Editing a minibinder against a MogA/MoaB family protein

An arginine sits on a helix of the target, with a second arginine beside it and a loop of acidic and nonpolar residues just beyond. What should a binder offer such a surface? The target is a MogA/MoaB family molybdenum cofactor biosynthesis protein from Peptoniphilus, and its partner is a 67-residue minibinder. All structures and binding effects here are computed, not measured.

Target sequence: MSYTYSVLTASDRRALDGLEDLGGQKVMAVMARHGYTRLSYHVVEDDKAKIEAHLRAMVDEGANVIITTGGTGFAKRDVTPEATRAVIDKEAPGLAELMRYESYKITPHAMLSRQVCGIAKDSIIINLPGSVKAIEENLDVVLPLLSHGIDLILGAPEDHTFHGDHTTRTTEDKVST

Starting binder: QRNFDDEDDAEELFEDLEDLLELLDEGFDKETIERTARAVINMLKNVRDRELYERALAIYEEIMARV

That arginine is the target's Arg13, and the binder's first helix meets it with Asp9 and Leu13. Further along, binder Asp16 pairs with target Arg14, while binder Asp19 and Leu23 lie against target Val132. In the following loop, binder Glu26 pairs with target Lys26, and the second helix covers the target's Leu19 and Glu20. This starting design is our first running best.

Would you expect Leu13Tyr to loosen the binder's hold? The predicted hold is about the same. Leucine in the first helix rests against target Arg13. Tyrosine keeps that contact, reaches target Leu19 and hydrogen bonds to target Asp17, but binder Asp19 loses its packing and backbone hydrogen bond with target Val132. Gain and loss may cancel, and the edit is not kept.

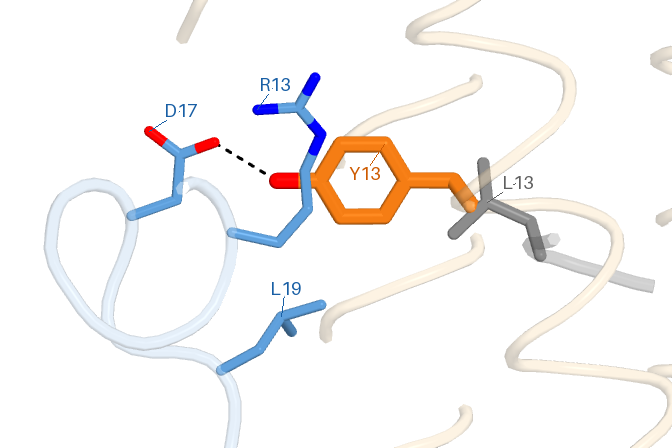
Leu13Tyr is shown with the old side chain gray, the new one orange, and target Arg13, Asp17 and Leu19 blue. These views use one predicted model apiece and draw its polar contacts as dashes; the discussion ignores those that don't recur across predictions.

How would you characterise the effect of Gln1Met+Phe4Tyr? It is neutral, with predicted binding essentially unaltered. Neither original residue in the binder's opening loop has a steady partner, and methionine finds none either. Tyrosine lies against target Arg13 and Asp17, hydrogen bonding to the latter. Meanwhile Arg13 trades its salt bridge with binder Asp9 for one with binder Asp16, and binder Glu12 nears the like charge of target Asp78. This looks like an even exchange, and the start remains the running best.

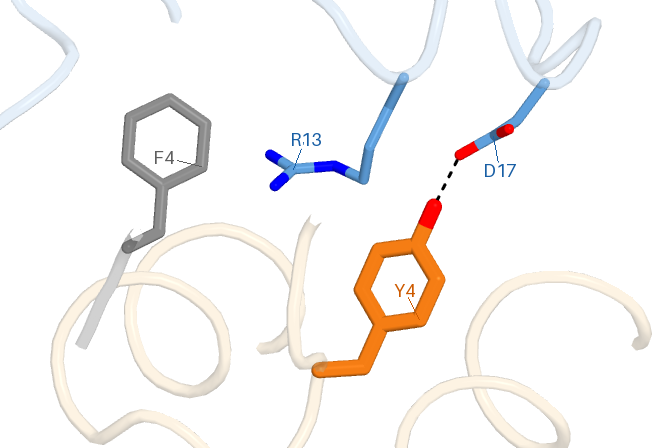
Phe4Tyr appears beside target Arg13 and Asp17, with the old binder laid onto the new pose.

Does the Asp9Tyr+Asp16Tyr design still hold the target as well as before? No, it is predicted to hold less well. These first-helix aspartates form salt bridges with target Arg13 and Arg14 respectively, and tyrosine has no charge to offer. Losing those pairs is a plausible cause, but the design cannot be placed reliably, so its contacts are unknown. Both aspartates stay.

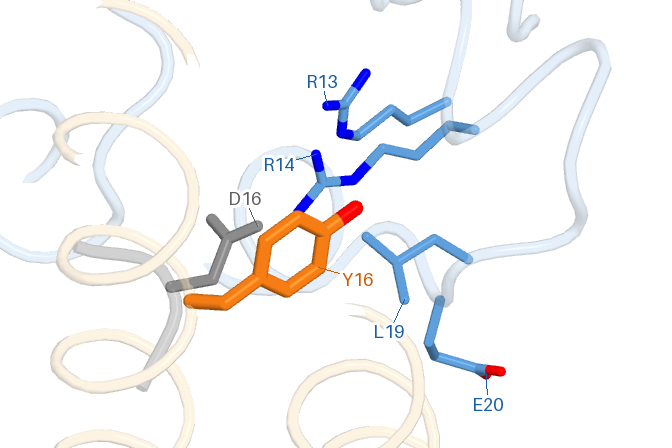
Asp16Tyr is overlaid on the earlier pose, near target Arg13, Arg14, Leu19 and Glu20.

Where does Phe4Glu+Thr36Arg stand relative to the running best? It falls behind in predicted binding. Binder Phe4 has no steady contact to lose, while Thr36, in the second helix, rests on target Leu19. A long, positive arginine may suit that spot poorly, though the modelled arrangement is too uncertain to tell, and either edit could be responsible. Neither is kept.

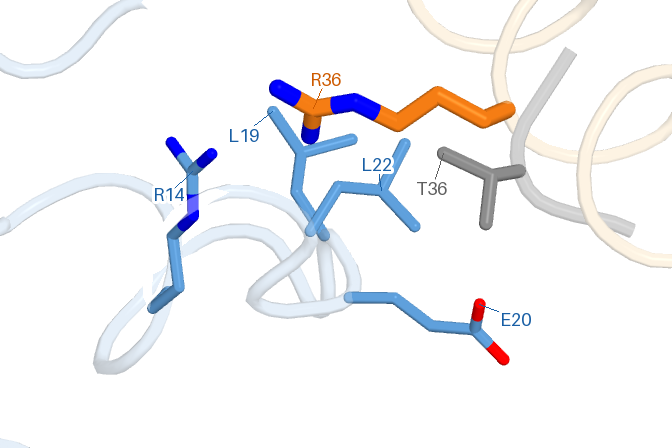
Thr36Arg is shown with target Arg14, Leu19, Glu20 and Leu22.

What binding outcome would you assign to Asp16Tyr+Thr36Trp? Predicted binding is impaired. The edits remove the charge that pairs with target Arg14 and put a bulky ring where threonine meets target Leu19. Lost attraction or crowding could each matter, but no dependable pose emerges to settle it. We stay with the start.

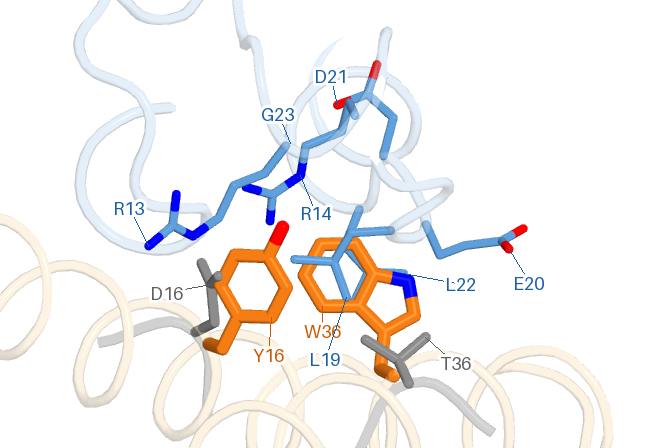
Thr36Trp and Asp16Tyr are overlaid on the earlier pose, among target residues including Arg13, Arg14, Leu19, Glu20 and Leu22.

What is the net effect of Asp9Glu? There is essentially none on predicted binding. The longer acid only grazes target Arg13, where aspartate packs and forms a salt bridge. Elsewhere, binder Phe28 meets target Gln25 and binder Met43 meets target Leu19, perhaps making up the difference. The running best is unchanged.

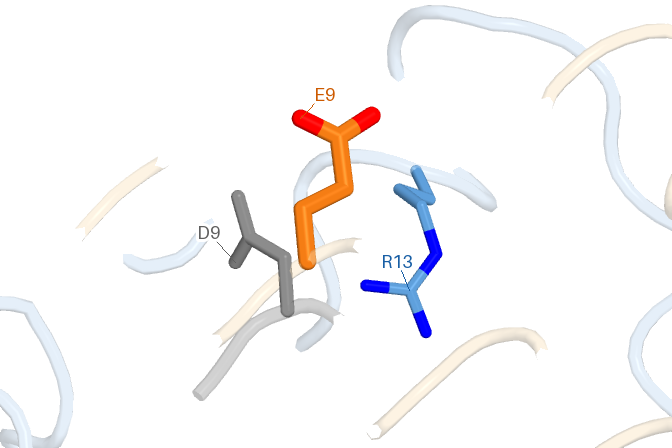
Asp9Glu is shown beside target Arg13.

Would you expect Asp19Lys+Glu26Gln to loosen the hold? Yes, the predicted hold loosens. Binder Asp19 lies against target Ser131 and Val132 and hydrogen bonds to the Val132 backbone, while binder Glu26 pairs with target Lys26. A lysine side chain cannot accept that hydrogen bond, and glutamine cannot make a salt bridge. Either loss may matter, although the new placement is too doubtful to read. Both edits are dropped.

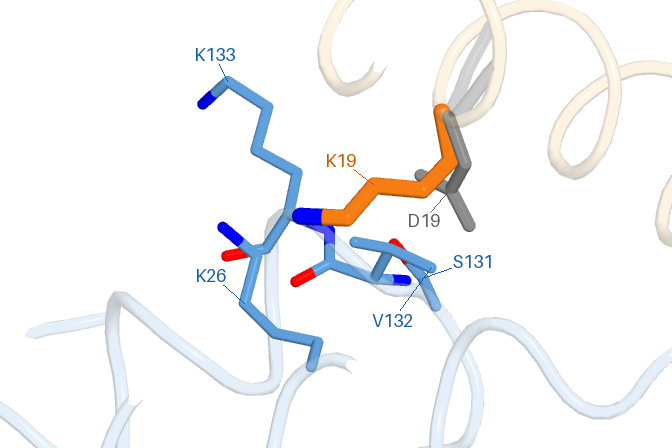
Asp19Lys is overlaid on the earlier pose, with target Lys26, Ser131, Val132 and Lys133.

How would you characterise the effect of Leu23Asn? It is strongly favourable: predicted binding improves greatly. Leucine, late in the first helix, touches target Leu22 and Val132. Asparagine keeps the Val132 contact, lies against target Lys133 and hydrogen bonds to its backbone. Around it, binder Phe28 settles on Val132 and binder Glu26 adds a backbone hydrogen bond with target Lys26. Binder Phe4 also reaches target Asp17, while binder Leu20 slips off Leu22. A small amide probably suits this accessible backbone better than leucine does, and may let the neighbouring loop seat itself. This design becomes the running best.

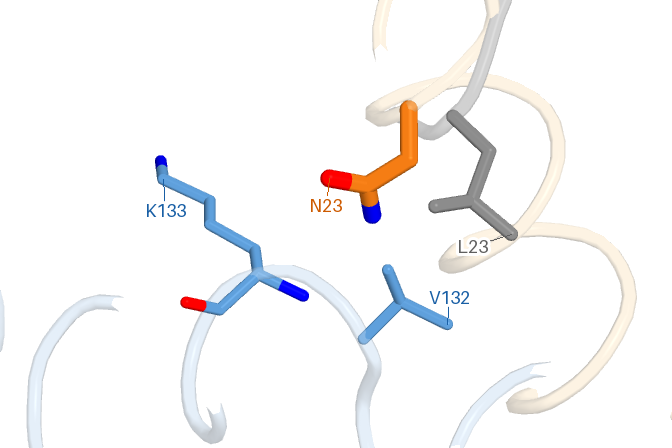
Leu23Asn appears beside target Val132 and Lys133, with the old binder laid onto the new pose.

With Asp19Ser+Arg35Lys added, does the binder hold on as well as before? No, its predicted hold is far weaker. Serine shortens and neutralises the residue that bonds to the target's Val132 backbone. Lysine keeps the charge of binder Arg35, which pairs with target Glu20, but lacks its broad hydrogen-bonding head. Without a trustworthy pose we cannot say which contacts survive. Neither edit goes forward.

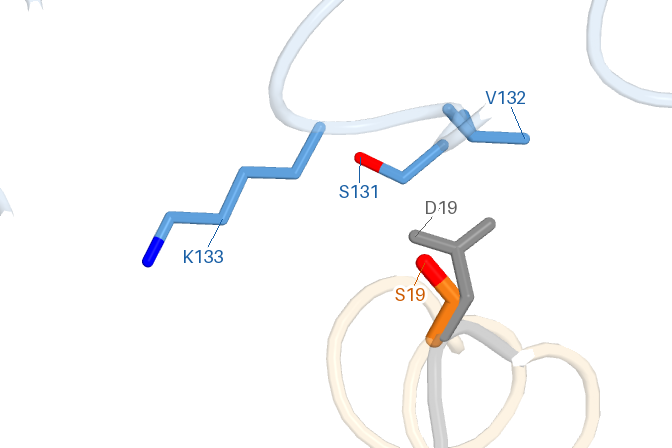
Asp19Ser is overlaid on the earlier pose, near target Ser131, Val132 and Lys133.

Where would you place Glu26Trp+Ala39Leu relative to the running best? It is behind in predicted binding. Tryptophan lies against target Lys26 and Ala29, but gives up glutamate's salt bridge and backbone hydrogen bond with Lys26 and its contact with target Val132. In the second helix, leucine packs against target Leu19, which alanine hardly reaches. Binder Asn23 also lets go of target Lys133. The added nonpolar contact seems not to repay the polar losses, and the pair is set aside.

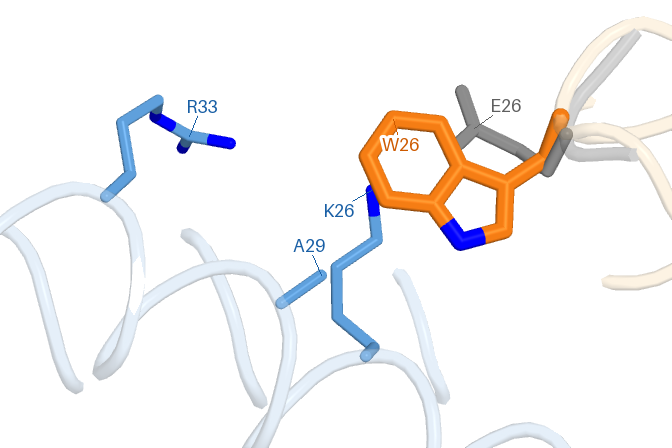
Glu26Trp appears with target Lys26, Ala29 and Arg33, with the old binder laid onto the new pose.

What outcome would you assign to Thr36Asp? Predicted binding is much improved. In the running best, threonine touches target Leu22. Aspartate instead rests on target Leu19 and hydrogen bonds to the backbone of target Glu20, so a short acceptor appears well matched to this loop. Binder Thr32 gains contact with Glu20, and binder Glu22 with target Lys133. The gain comes even though binder Asp9 loses its salt bridge to target Arg13 and binder Asn23 loses its Lys133 contacts, which suggests that asparagine's hydrogen bond is dispensable here. Thr36Asp joins Leu23Asn in the running best.

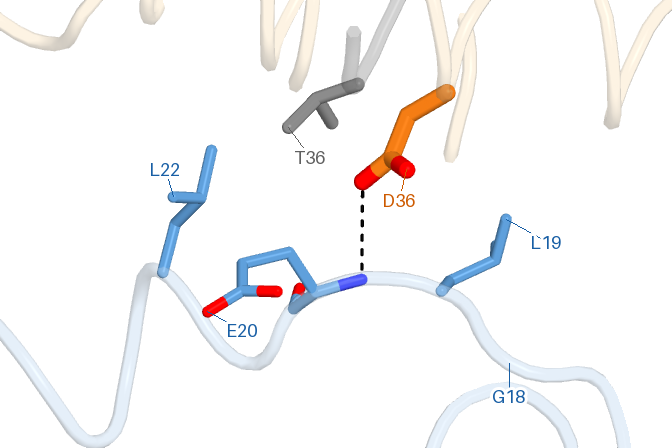
Thr36Asp is shown with target Gly18, Leu19, Glu20 and Leu22.

What is the net effect of Phe4Trp+Asp36Glu? It is a large net loss in predicted binding. Tryptophan packs against target Arg13 and Asp17, which phenylalanine only brushes. Glutamate keeps aspartate's contacts with target Leu19 and Glu20 and adds a salt bridge to target Arg14. Binder Thr32 does leave Glu20, but on the whole the contacts do not explain the result. We keep Phe4 and Asp36.

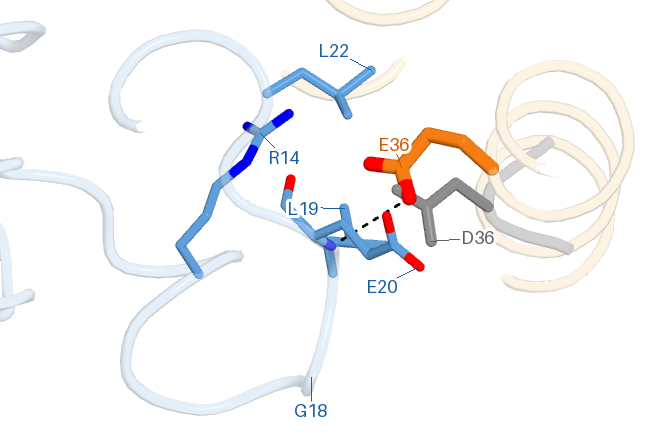
Asp36Glu is shown with target Arg14, Gly18, Leu19, Glu20 and Leu22.

Would you expect Glu12Lys+Glu15Gln to loosen the hold? No, it is predicted to tighten it. Glu12, in the binder's first helix, pairs with target Arg13. Lysine lies along that arginine despite their like charges and forms a salt bridge with target Asp78. Binder Asp16 now pairs with Arg13, and binder Asp8 hydrogen bonds to the backbone of target Lys76. Binder position 15 has no steady contact before or after. Engaging this further target loop may explain the gain, though neither edit is tested alone. Both enter the running best.

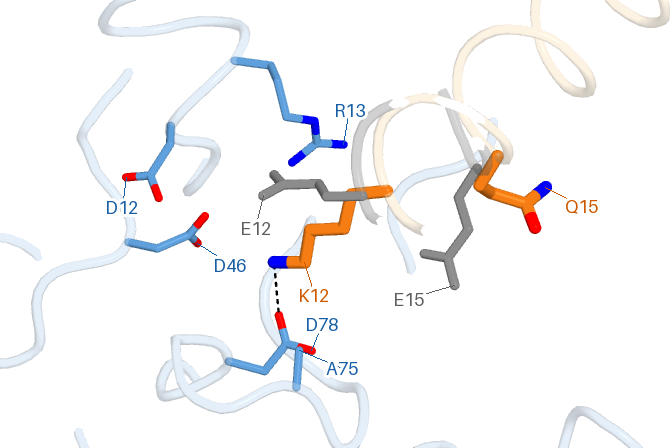
Glu12Lys and Glu15Gln are shown with target Asp12, Arg13, Asp46, Ala75 and Asp78.

How would you describe the effect of Leu20Ala+Phe28Tyr? It is strongly unfavourable: predicted binding suffers badly. Alanine gives up leucine's faint touch on target Leu22. In the binder's connecting loop, phenylalanine covers target Leu22 and Val132, whereas tyrosine keeps Val132, leaves Leu22 and hydrogen bonds to target Lys26. Binder Glu26 loses its salt bridge to that lysine and its contact with Val132. The hydroxyl may compete for the lysine, or the smaller alanine may weaken local packing. Neither edit is kept.

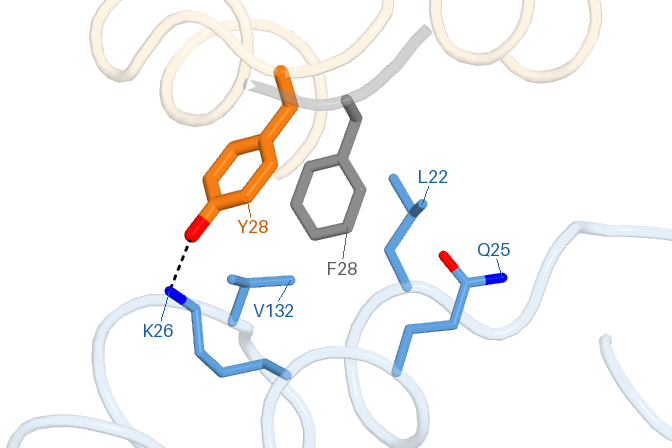
Phe28Tyr is shown with target Leu22, Gln25, Lys26 and Val132.

Does the Asp8Glu+Lys12Asp design hold on as well as the running best? No, it is predicted to hold less well. Binder Asp8 rests on target Ala75 and bonds to the target's Lys76 backbone, while glutamate only skims both. Aspartate at binder position 12 pairs with target Arg13, but the bridge to target Asp78 is gone. Reaching that loop seems more useful than giving Arg13 another acid. The running best stands.

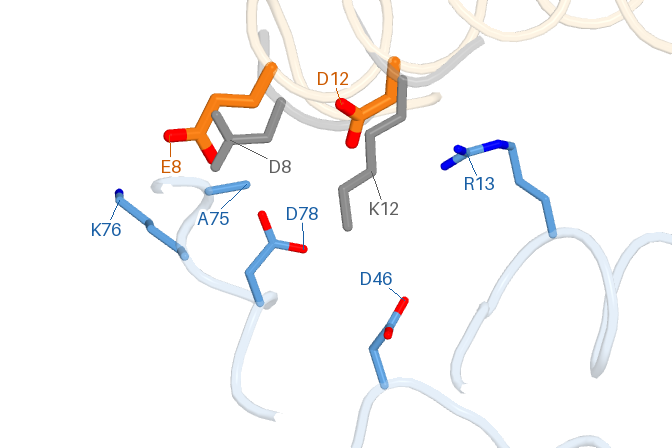
Lys12Asp and Asp8Glu are shown with target Arg13, Asp46, Ala75, Lys76 and Asp78.

Where does Glu26Phe stand relative to the running best? It is far behind in predicted binding. Glutamate touches target Val132 and pairs with target Lys26, although it sits near the like charge of target Glu136. Phenylalanine removes that repulsion and lies against target Val132 and Lys133, but forfeits the salt bridge. The bridge is probably worth more, in keeping with the designs carrying glutamine or tryptophan here. Glu26 stays.

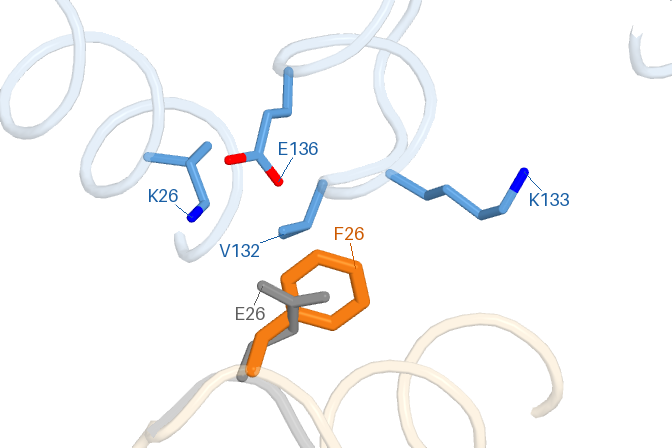
Glu26Phe is shown with target Lys26, Val132, Lys133 and Glu136.

The best design overall is therefore Glu12Lys+Glu15Gln+Leu23Asn+Thr36Asp. It is predicted to bind far better than the start, with a confidently modelled interface.

Final binder: QRNFDDEDDAEKLFQDLEDLLENLDEGFDKETIERDARAVINMLKNVRDRELYERALAIYEEIMARV

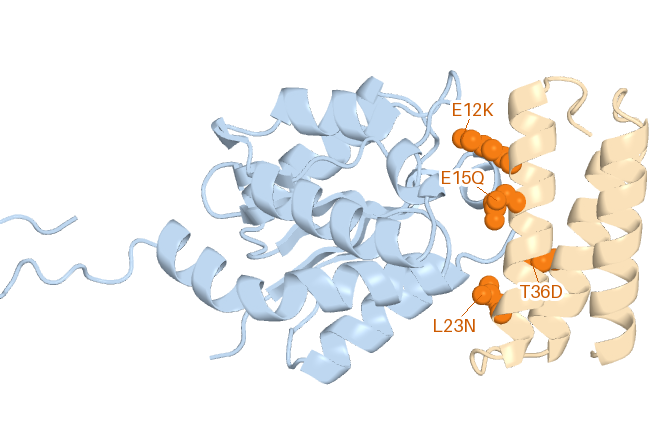
The whole final complex is shown with the target pale blue, the binder pale orange, and the side chains that differ from the start as orange spheres.

So what does this target want? The predictions most clearly favour short polar side chains at two binder positions: asparagine at 23, against target Val132, and aspartate at 36, bonding to the target's Glu20 backbone. They also favour glutamate at 26 for target Lys26. On the weaker evidence of paired edits, they favour lysine at 12 for target Asp78, accompanied by glutamine at 15, and aspartates at 8, 16 and 19, facing the target's Lys76 backbone, twin arginines and Ser131 respectively. Nonpolar cover comes from binder Phe28 on target Leu22 and Val132, and from binder Val40 on target Leu19.

The predictions discourage trading the interface acids for aromatic rings, above all at binder position 26. Designs that lengthen the aspartates at 8 or 36, replace Asp19, or combine a smaller residue at 20 with tyrosine at 28 also fare worse, though each involves paired edits. Extra contact alone is no guide here, and the predictions favour side chains whose length and charge fit a particular partner.